User: What is the target, and where does the binder sit on it?

Model: It is an SH2 domain-containing protein from Rotaria, possibly just one domain of it. The modelled site spans a helix, strands and several loops.

User: Here are the sequences.

Target: MVMEGFNIDYLGNWNAMNSHDVYKEKWFHGKISRDEAELLLHHSGDFLVRESAKIPGQFILSGRYKDQYKHLLLVDPEGIIRTKDYEFDSIQHLISYHKSGNIPIVSADSELLLQTPVLRSK

Starting 64-residue minibinder: MSIEEKLEKIREAFEDDPDAAQAFVEFLMEGEFNLAMKLAKMAGVDLSKVYKLAQEVVEEKRAQ

Predicted complex (target, then binder):
């Protein structure tokens, strides 16, 4: 752990350590709302990650694919980072796996491709 | 009451938290009732408003 002033419990809080890497990612937008996220998603394949304002410690993948918006909770209530079919060691791994591999995230009613991260300006 | 009407009442219990409501329903459809209820608790939802409706949705879906 190399982050200062951010998390003094780096060994005892492994899930928070994984989450602190998310805060450094340019595709992470903090606690913006669902509506605010959709305003940033302009093209099919655009995606970002945001933090839930209402459920502590939860992260939401927001994406647009074929003119449909999709919002997926990335951490289940038991702290497992997963999609429907796969578990991941980190949110960054989940994003990299699907983006680099051009592997769709499939839900019951749609699919989402992670092609272009919407980068946080500040 | 139809499954759709029950789901709408469940969404109302989540108030202005559409992300949590959507995740709750997805856990129910995956058969993860306990995860759904834990999510509702984490979201601050009054569990008495959703518990019976959620049970009914799961049972009716399995009957289909």

How are its mutants judged?

Model: All structures and outcomes here are computed, not measured. Each mutant carries replacements in the binder and is compared with the reference, the best design so far.

User: How does changing proline 18 to alanine and aspartate 19 to glutamate affect binding?

Model: It sharply erodes predicted binding. In helix 2, Pro18 rests against target Arg34, while Asp19 forms salt bridges with target Arg34 and Arg50 and touches Ile60. The mutant has no reliable placement. Glutamate keeps the charge, so its extra length or the missing proline may be responsible.

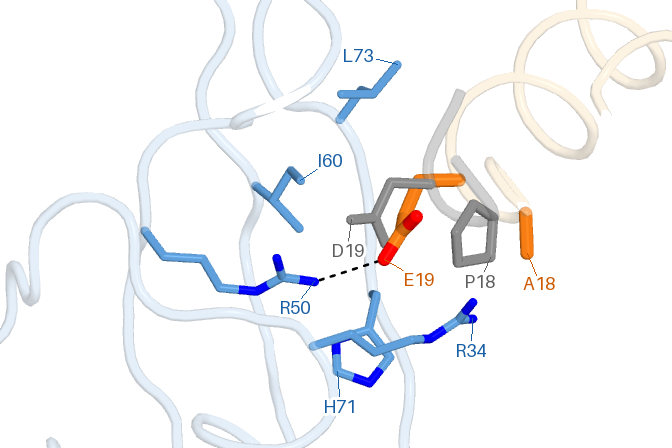
Proline 18 to alanine and aspartate 19 to glutamate near target Arg34 and Arg50, with old side chains gray, new ones orange and target residues blue. Each close-up shows one of several predicted models, with close polar atoms joined by dashes; a bond that most other predictions lack is treated as absent in the text.

User: With aspartate 19 to methionine, glutamate 26 to arginine and leucine 39 to phenylalanine, would binding remain the same?

Model: No, it is predicted to fall steeply, with no trustworthy pose. Methionine cannot replace Asp19's salt bridges, a plausible cause. However, Leu39 in helix 3 also touches target Pro77, whereas Glu26 has no steady partner.

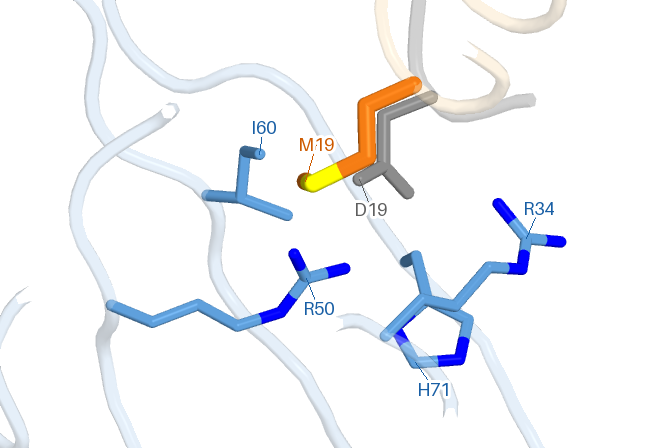
Aspartate 19 to methionine, overlaid on the reference pose near target Arg34 and Arg50.

User: Assume lysine 9 to leucine and leucine 35 to phenylalanine. Is binding predicted to drop?

Model: No, it stays about level, and the reference stands. Position 9, in helix 1, has no steady target contact either way. In helix 3, Phe35 keeps leucine's contacts with target Pro77 and Glu78 and adds Asp76. But binder Phe27 loses Asp76 and Leu39 loses Pro77, perhaps cancelling the gain.

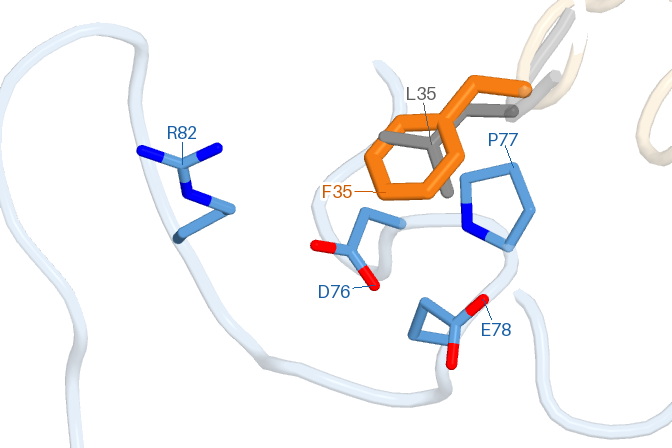
Leucine 35 to phenylalanine beside target Asp76, Pro77 and Glu78.

User: What about lysine 38 to valine with leucine 39 to phenylalanine?

Model: Predicted binding suffers badly. Both original residues lean on target Pro77, and the mutant's position becomes uncertain. Valine may reach too little, or phenylalanine may crowd the loop.

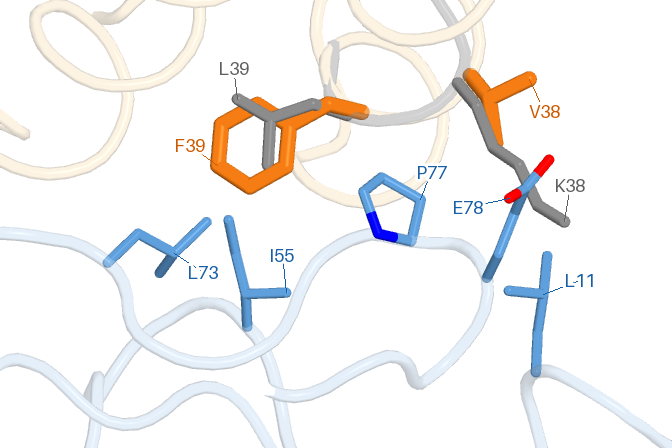
Lysine 38 to valine and leucine 39 to phenylalanine near target Leu73 and Pro77.

User: Would binding hold steady with lysine 38 to tyrosine and methionine 42 to valine?

Model: No, a large decrease is expected, and no convincing complex emerges. Lys38 touches target Pro77, and Met42, further along helix 3, spans target Ile55 and Pro77. Short, branched valine probably cannot cover that distance, though tyrosine could also interfere.

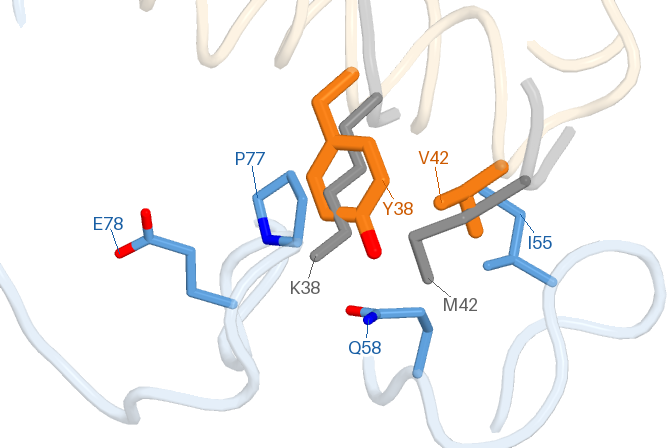
Lysine 38 to tyrosine and methionine 42 to valine near target Ile55 and Pro77.

User: Suppose aspartate 17 to asparagine and glutamine 22 to asparagine. Does binding drop?

Model: Yes, it is predicted to drop heavily, leaving the pose unresolved. Asp17, in a loop, lies against target Lys54. Gln22, in helix 2, hydrogen-bonds to target Arg34 and the His71 backbone. Losing charge beside a lysine or shortening that polar reach could each hurt.

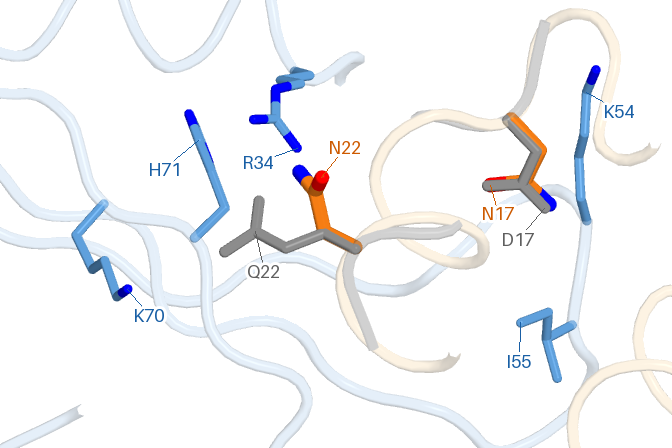
Aspartate 17 and glutamine 22 to asparagine, overlaid on the reference pose near target Arg34, Lys54 and His71.

User: What do alanine 23 to leucine and methionine 42 to glycine do?

Model: They greatly weaken modelled binding, with no dependable fit. Ala23, in helix 2, sits against target Leu73, where leucine may lack room. Glycine removes the side chain covering target Ile55 and Pro77, and tends to loosen helices.

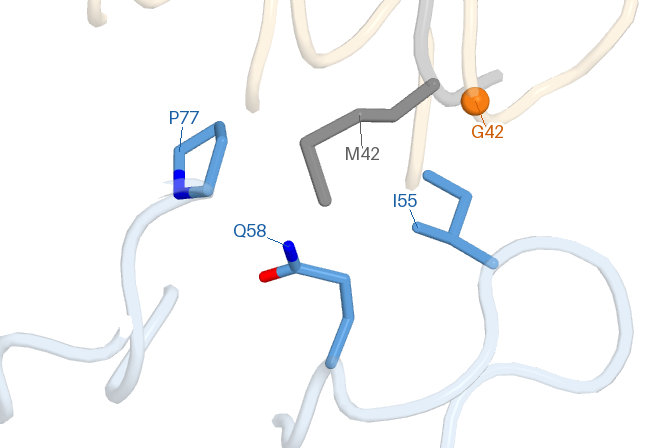
Methionine 42 to glycine near target Ile55 and Pro77.

User: If aspartate 19 to tryptophan, methionine 42 to lysine and alanine 43 to glycine were the only differences, would binding be unchanged?

Model: No, it would be far weaker by prediction, and the placement is doubtful. Tryptophan cannot form Asp19's salt bridges. Met42 and Ala43 both meet target Ile55, a nonpolar surface that added charge and a missing methyl group probably suit poorly.

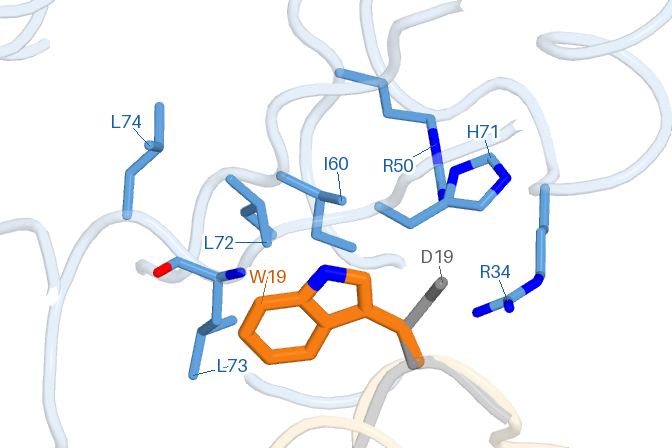
Aspartate 19 to tryptophan, overlaid on the reference pose near target Arg34, Arg50 and Ile60.

User: Assume aspartate 19 to tryptophan with lysine 38 to methionine. Is a drop predicted?

Model: Yes, a large one, without a credible pose. Methionine could plausibly mimic Lys38's packing against target Pro77, so suspicion falls mainly on the bulky, uncharged ring facing the target's arginines.

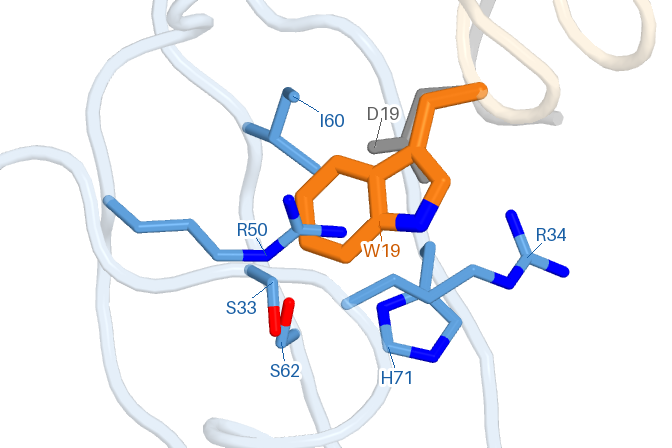
Aspartate 19 to tryptophan, superimposed on the reference pose beside target Arg34, Arg50 and His71.

User: How do aspartate 16 to tryptophan, phenylalanine 27 to lysine and methionine 42 to isoleucine change binding?

Model: They severely reduce predicted binding, and the binder finds no clear position. Loop residue Asp16 only grazes target Lys54, but Phe27 in helix 2 lies against target Asp76 and Pro77. Losing that ring, or Met42's flexible reach toward Ile55 and Pro77, may matter more.

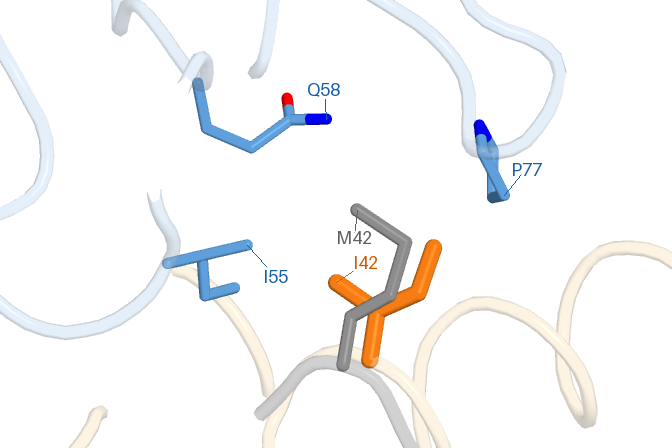
Methionine 42 to isoleucine near target Ile55 and Pro77.

User: With glutamine 22 to glutamate, methionine 29 to lysine and glutamate 30 to phenylalanine, would binding stay the same?

Model: No, it is predicted to increase, and this mutant becomes the reference. Glu22 trades glutamine's hydrogen bonds for a salt bridge with target Arg34. Position 29, previously without a steady contact, now touches target Ala108 and forms a salt bridge with Asp109. Glu30 only brushed target Arg82 and Lys84, whereas Phe30 lies against Lys84, Ser107 and Ala108.

Binder Glu26 also settles against target Ser107 and Ala108, hydrogen-bonding to the latter's backbone, although Leu39 eases off Pro77. Helix 2's wider footprint probably helps, but no single replacement can be credited.

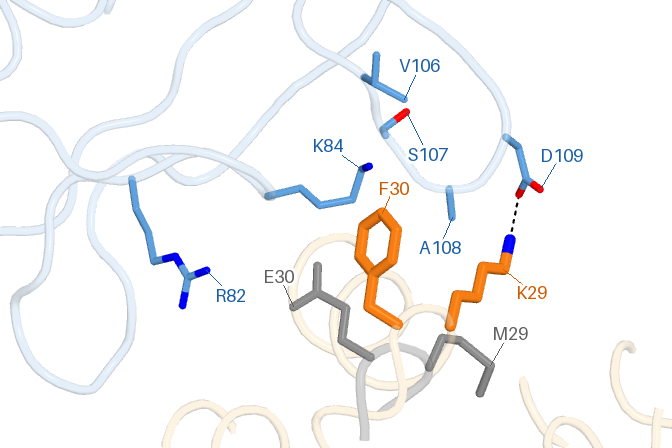
Methionine 29 to lysine and glutamate 30 to phenylalanine near target Lys84, Ala108 and Asp109.

User: Now assume aspartate 19 to tryptophan, phenylalanine 27 to methionine and leucine 35 to histidine. Does binding drop?

Model: Yes, the predicted loss is large, with no settled pose. Asp19's charge is gone again. Losing the ring at 27 and adding polarity at 35 may also disturb packing around target Pro77.

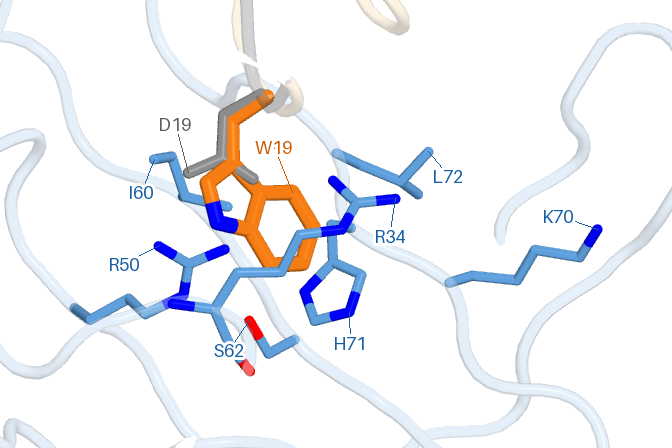
Aspartate 19 to tryptophan, placed on the reference pose near target Arg34, Arg50 and Ile60.

User: What is the effect of aspartate 19 to threonine with glutamate 22 to leucine?

Model: Predicted binding deteriorates sharply. Thr19 touches target Ile60, His71, Leu72 and Leu73, while Leu22 merely skims His71 and Leu72. Binder Lys38 gains a hydrogen bond to the target's Pro77 backbone. Yet both positions lose their salt bridges, suggesting that packing cannot substitute for charge here.

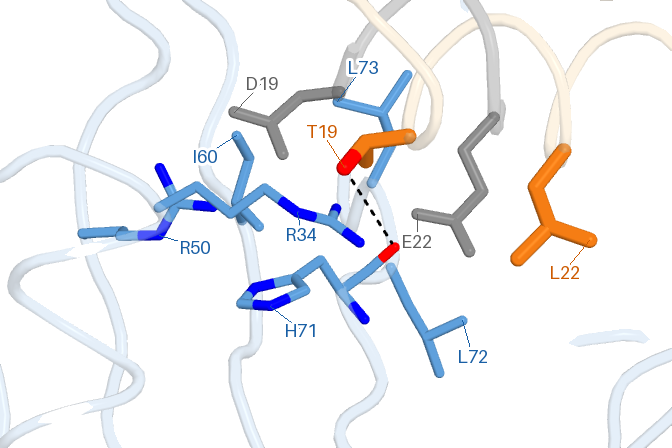
Aspartate 19 to threonine and glutamate 22 to leucine near target Arg34, Arg50 and His71.

User: Would binding be unchanged by alanine 20 to arginine, glutamate 26 to leucine and leucine 35 to glutamate?

Model: No, a steep decline is expected, and the arrangement is uncertain. Ala20, in helix 2, hardly reaches target Ile55, and arginine adds bulk there. Leucine's side chain cannot make Glu26's hydrogen bond to target Ala108. Glu35 puts an acid beside target Glu78, inviting repulsion.

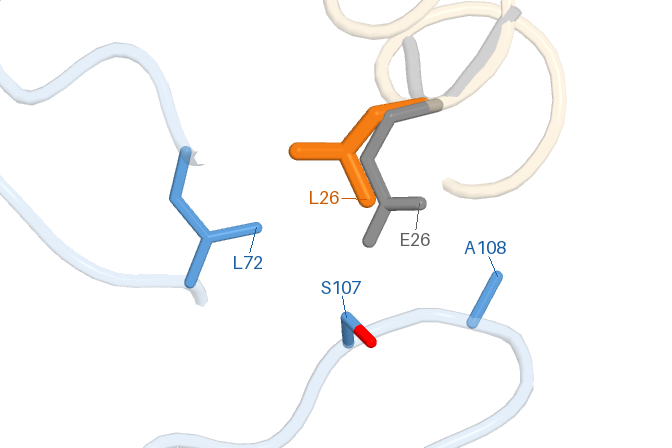
Glutamate 26 to leucine, overlaid on the reference pose near target Ser107 and Ala108.

User: Take glutamate 22 to glutamine, lysine 29 to arginine and leucine 39 to isoleucine. Is binding predicted to drop?

Model: Yes, greatly. Gln22 regains its original hydrogen bonds but gives up the salt bridge to target Arg34. Arg29 still touches target Ala108 but, despite its charge, loses the bridge to Asp109. Ile39 meets target Pro77 more firmly, while binder Ala43 loses Ile55. The missing charge pairs are a likely explanation.

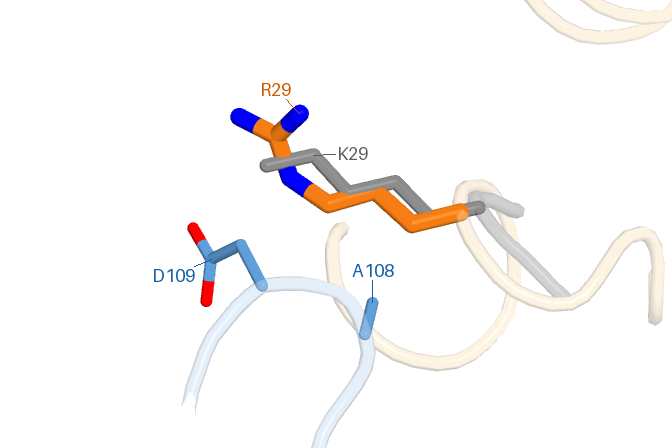
Lysine 29 to arginine beside target Ala108 and Asp109.

User: How do phenylalanine 27 to tyrosine and leucine 35 to phenylalanine change binding?

Model: They boost predicted binding, making this the new reference. Tyr27 keeps target Pro77 but releases Asp76, which Phe35 picks up alongside Pro77 and Glu78. Binder Lys38 gains a hydrogen bond to the Pro77 backbone and Leu39 meets target Leu73, while Met42 leaves target Gln58. Phe35 brought no net gain alongside Leu9, so its value may depend on Tyr27 or the earlier replacements.

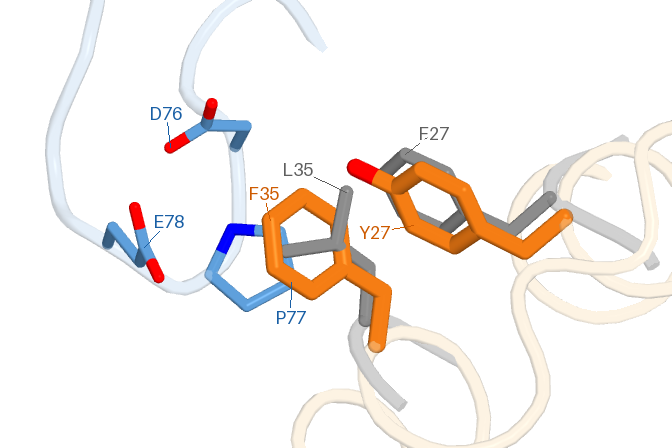
Phenylalanine 27 to tyrosine and leucine 35 to phenylalanine around target Asp76, Pro77 and Glu78.

User: Which design comes out best overall?

Model: That mutant, carrying Glu22, Tyr27, Lys29, Phe30 and Phe35. Its predicted binding far exceeds the starting design's, and its interface is modelled with confidence.

Its sequence: MSIEEKLEKIREAFEDDPDAAEAFVEYLKFGEFNFAMKLAKMAGVDLSKVYKLAQEVVEEKRAQ

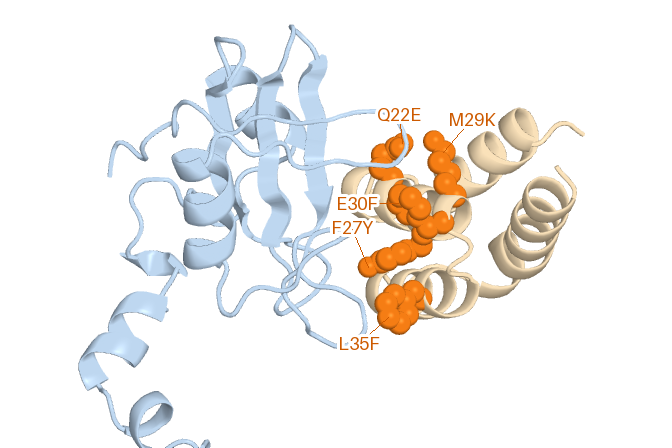
The whole final complex, target pale blue and binder pale orange, with side chains that differ from the start as orange spheres.

User: So what does this target want from a binder?

Model: The predictions favor a short acid at binder position 19, facing target Arg34 and Arg50. Glu22 accompanies the improvement, though its salt bridge is not a steady feature of the final model. Further along helix 2, they favor Glu26 for the target's Ala108 backbone, Lys29 for Asp109, and Phe30 against Lys84 and Ala108.

Around target Pro77, they favor aromatic rings at binder positions 27 and 35, with long, flexible Lys38 and Met42. Binder Ala23 and Leu39 supply nonpolar contact with target Leu73, as Met42 and Ala43 do with Ile55.

They disfavor replacing Asp19, shortening or branching Met42, and putting polar side chains at 35. Since the replacements all come in groups, these preferences remain inferences.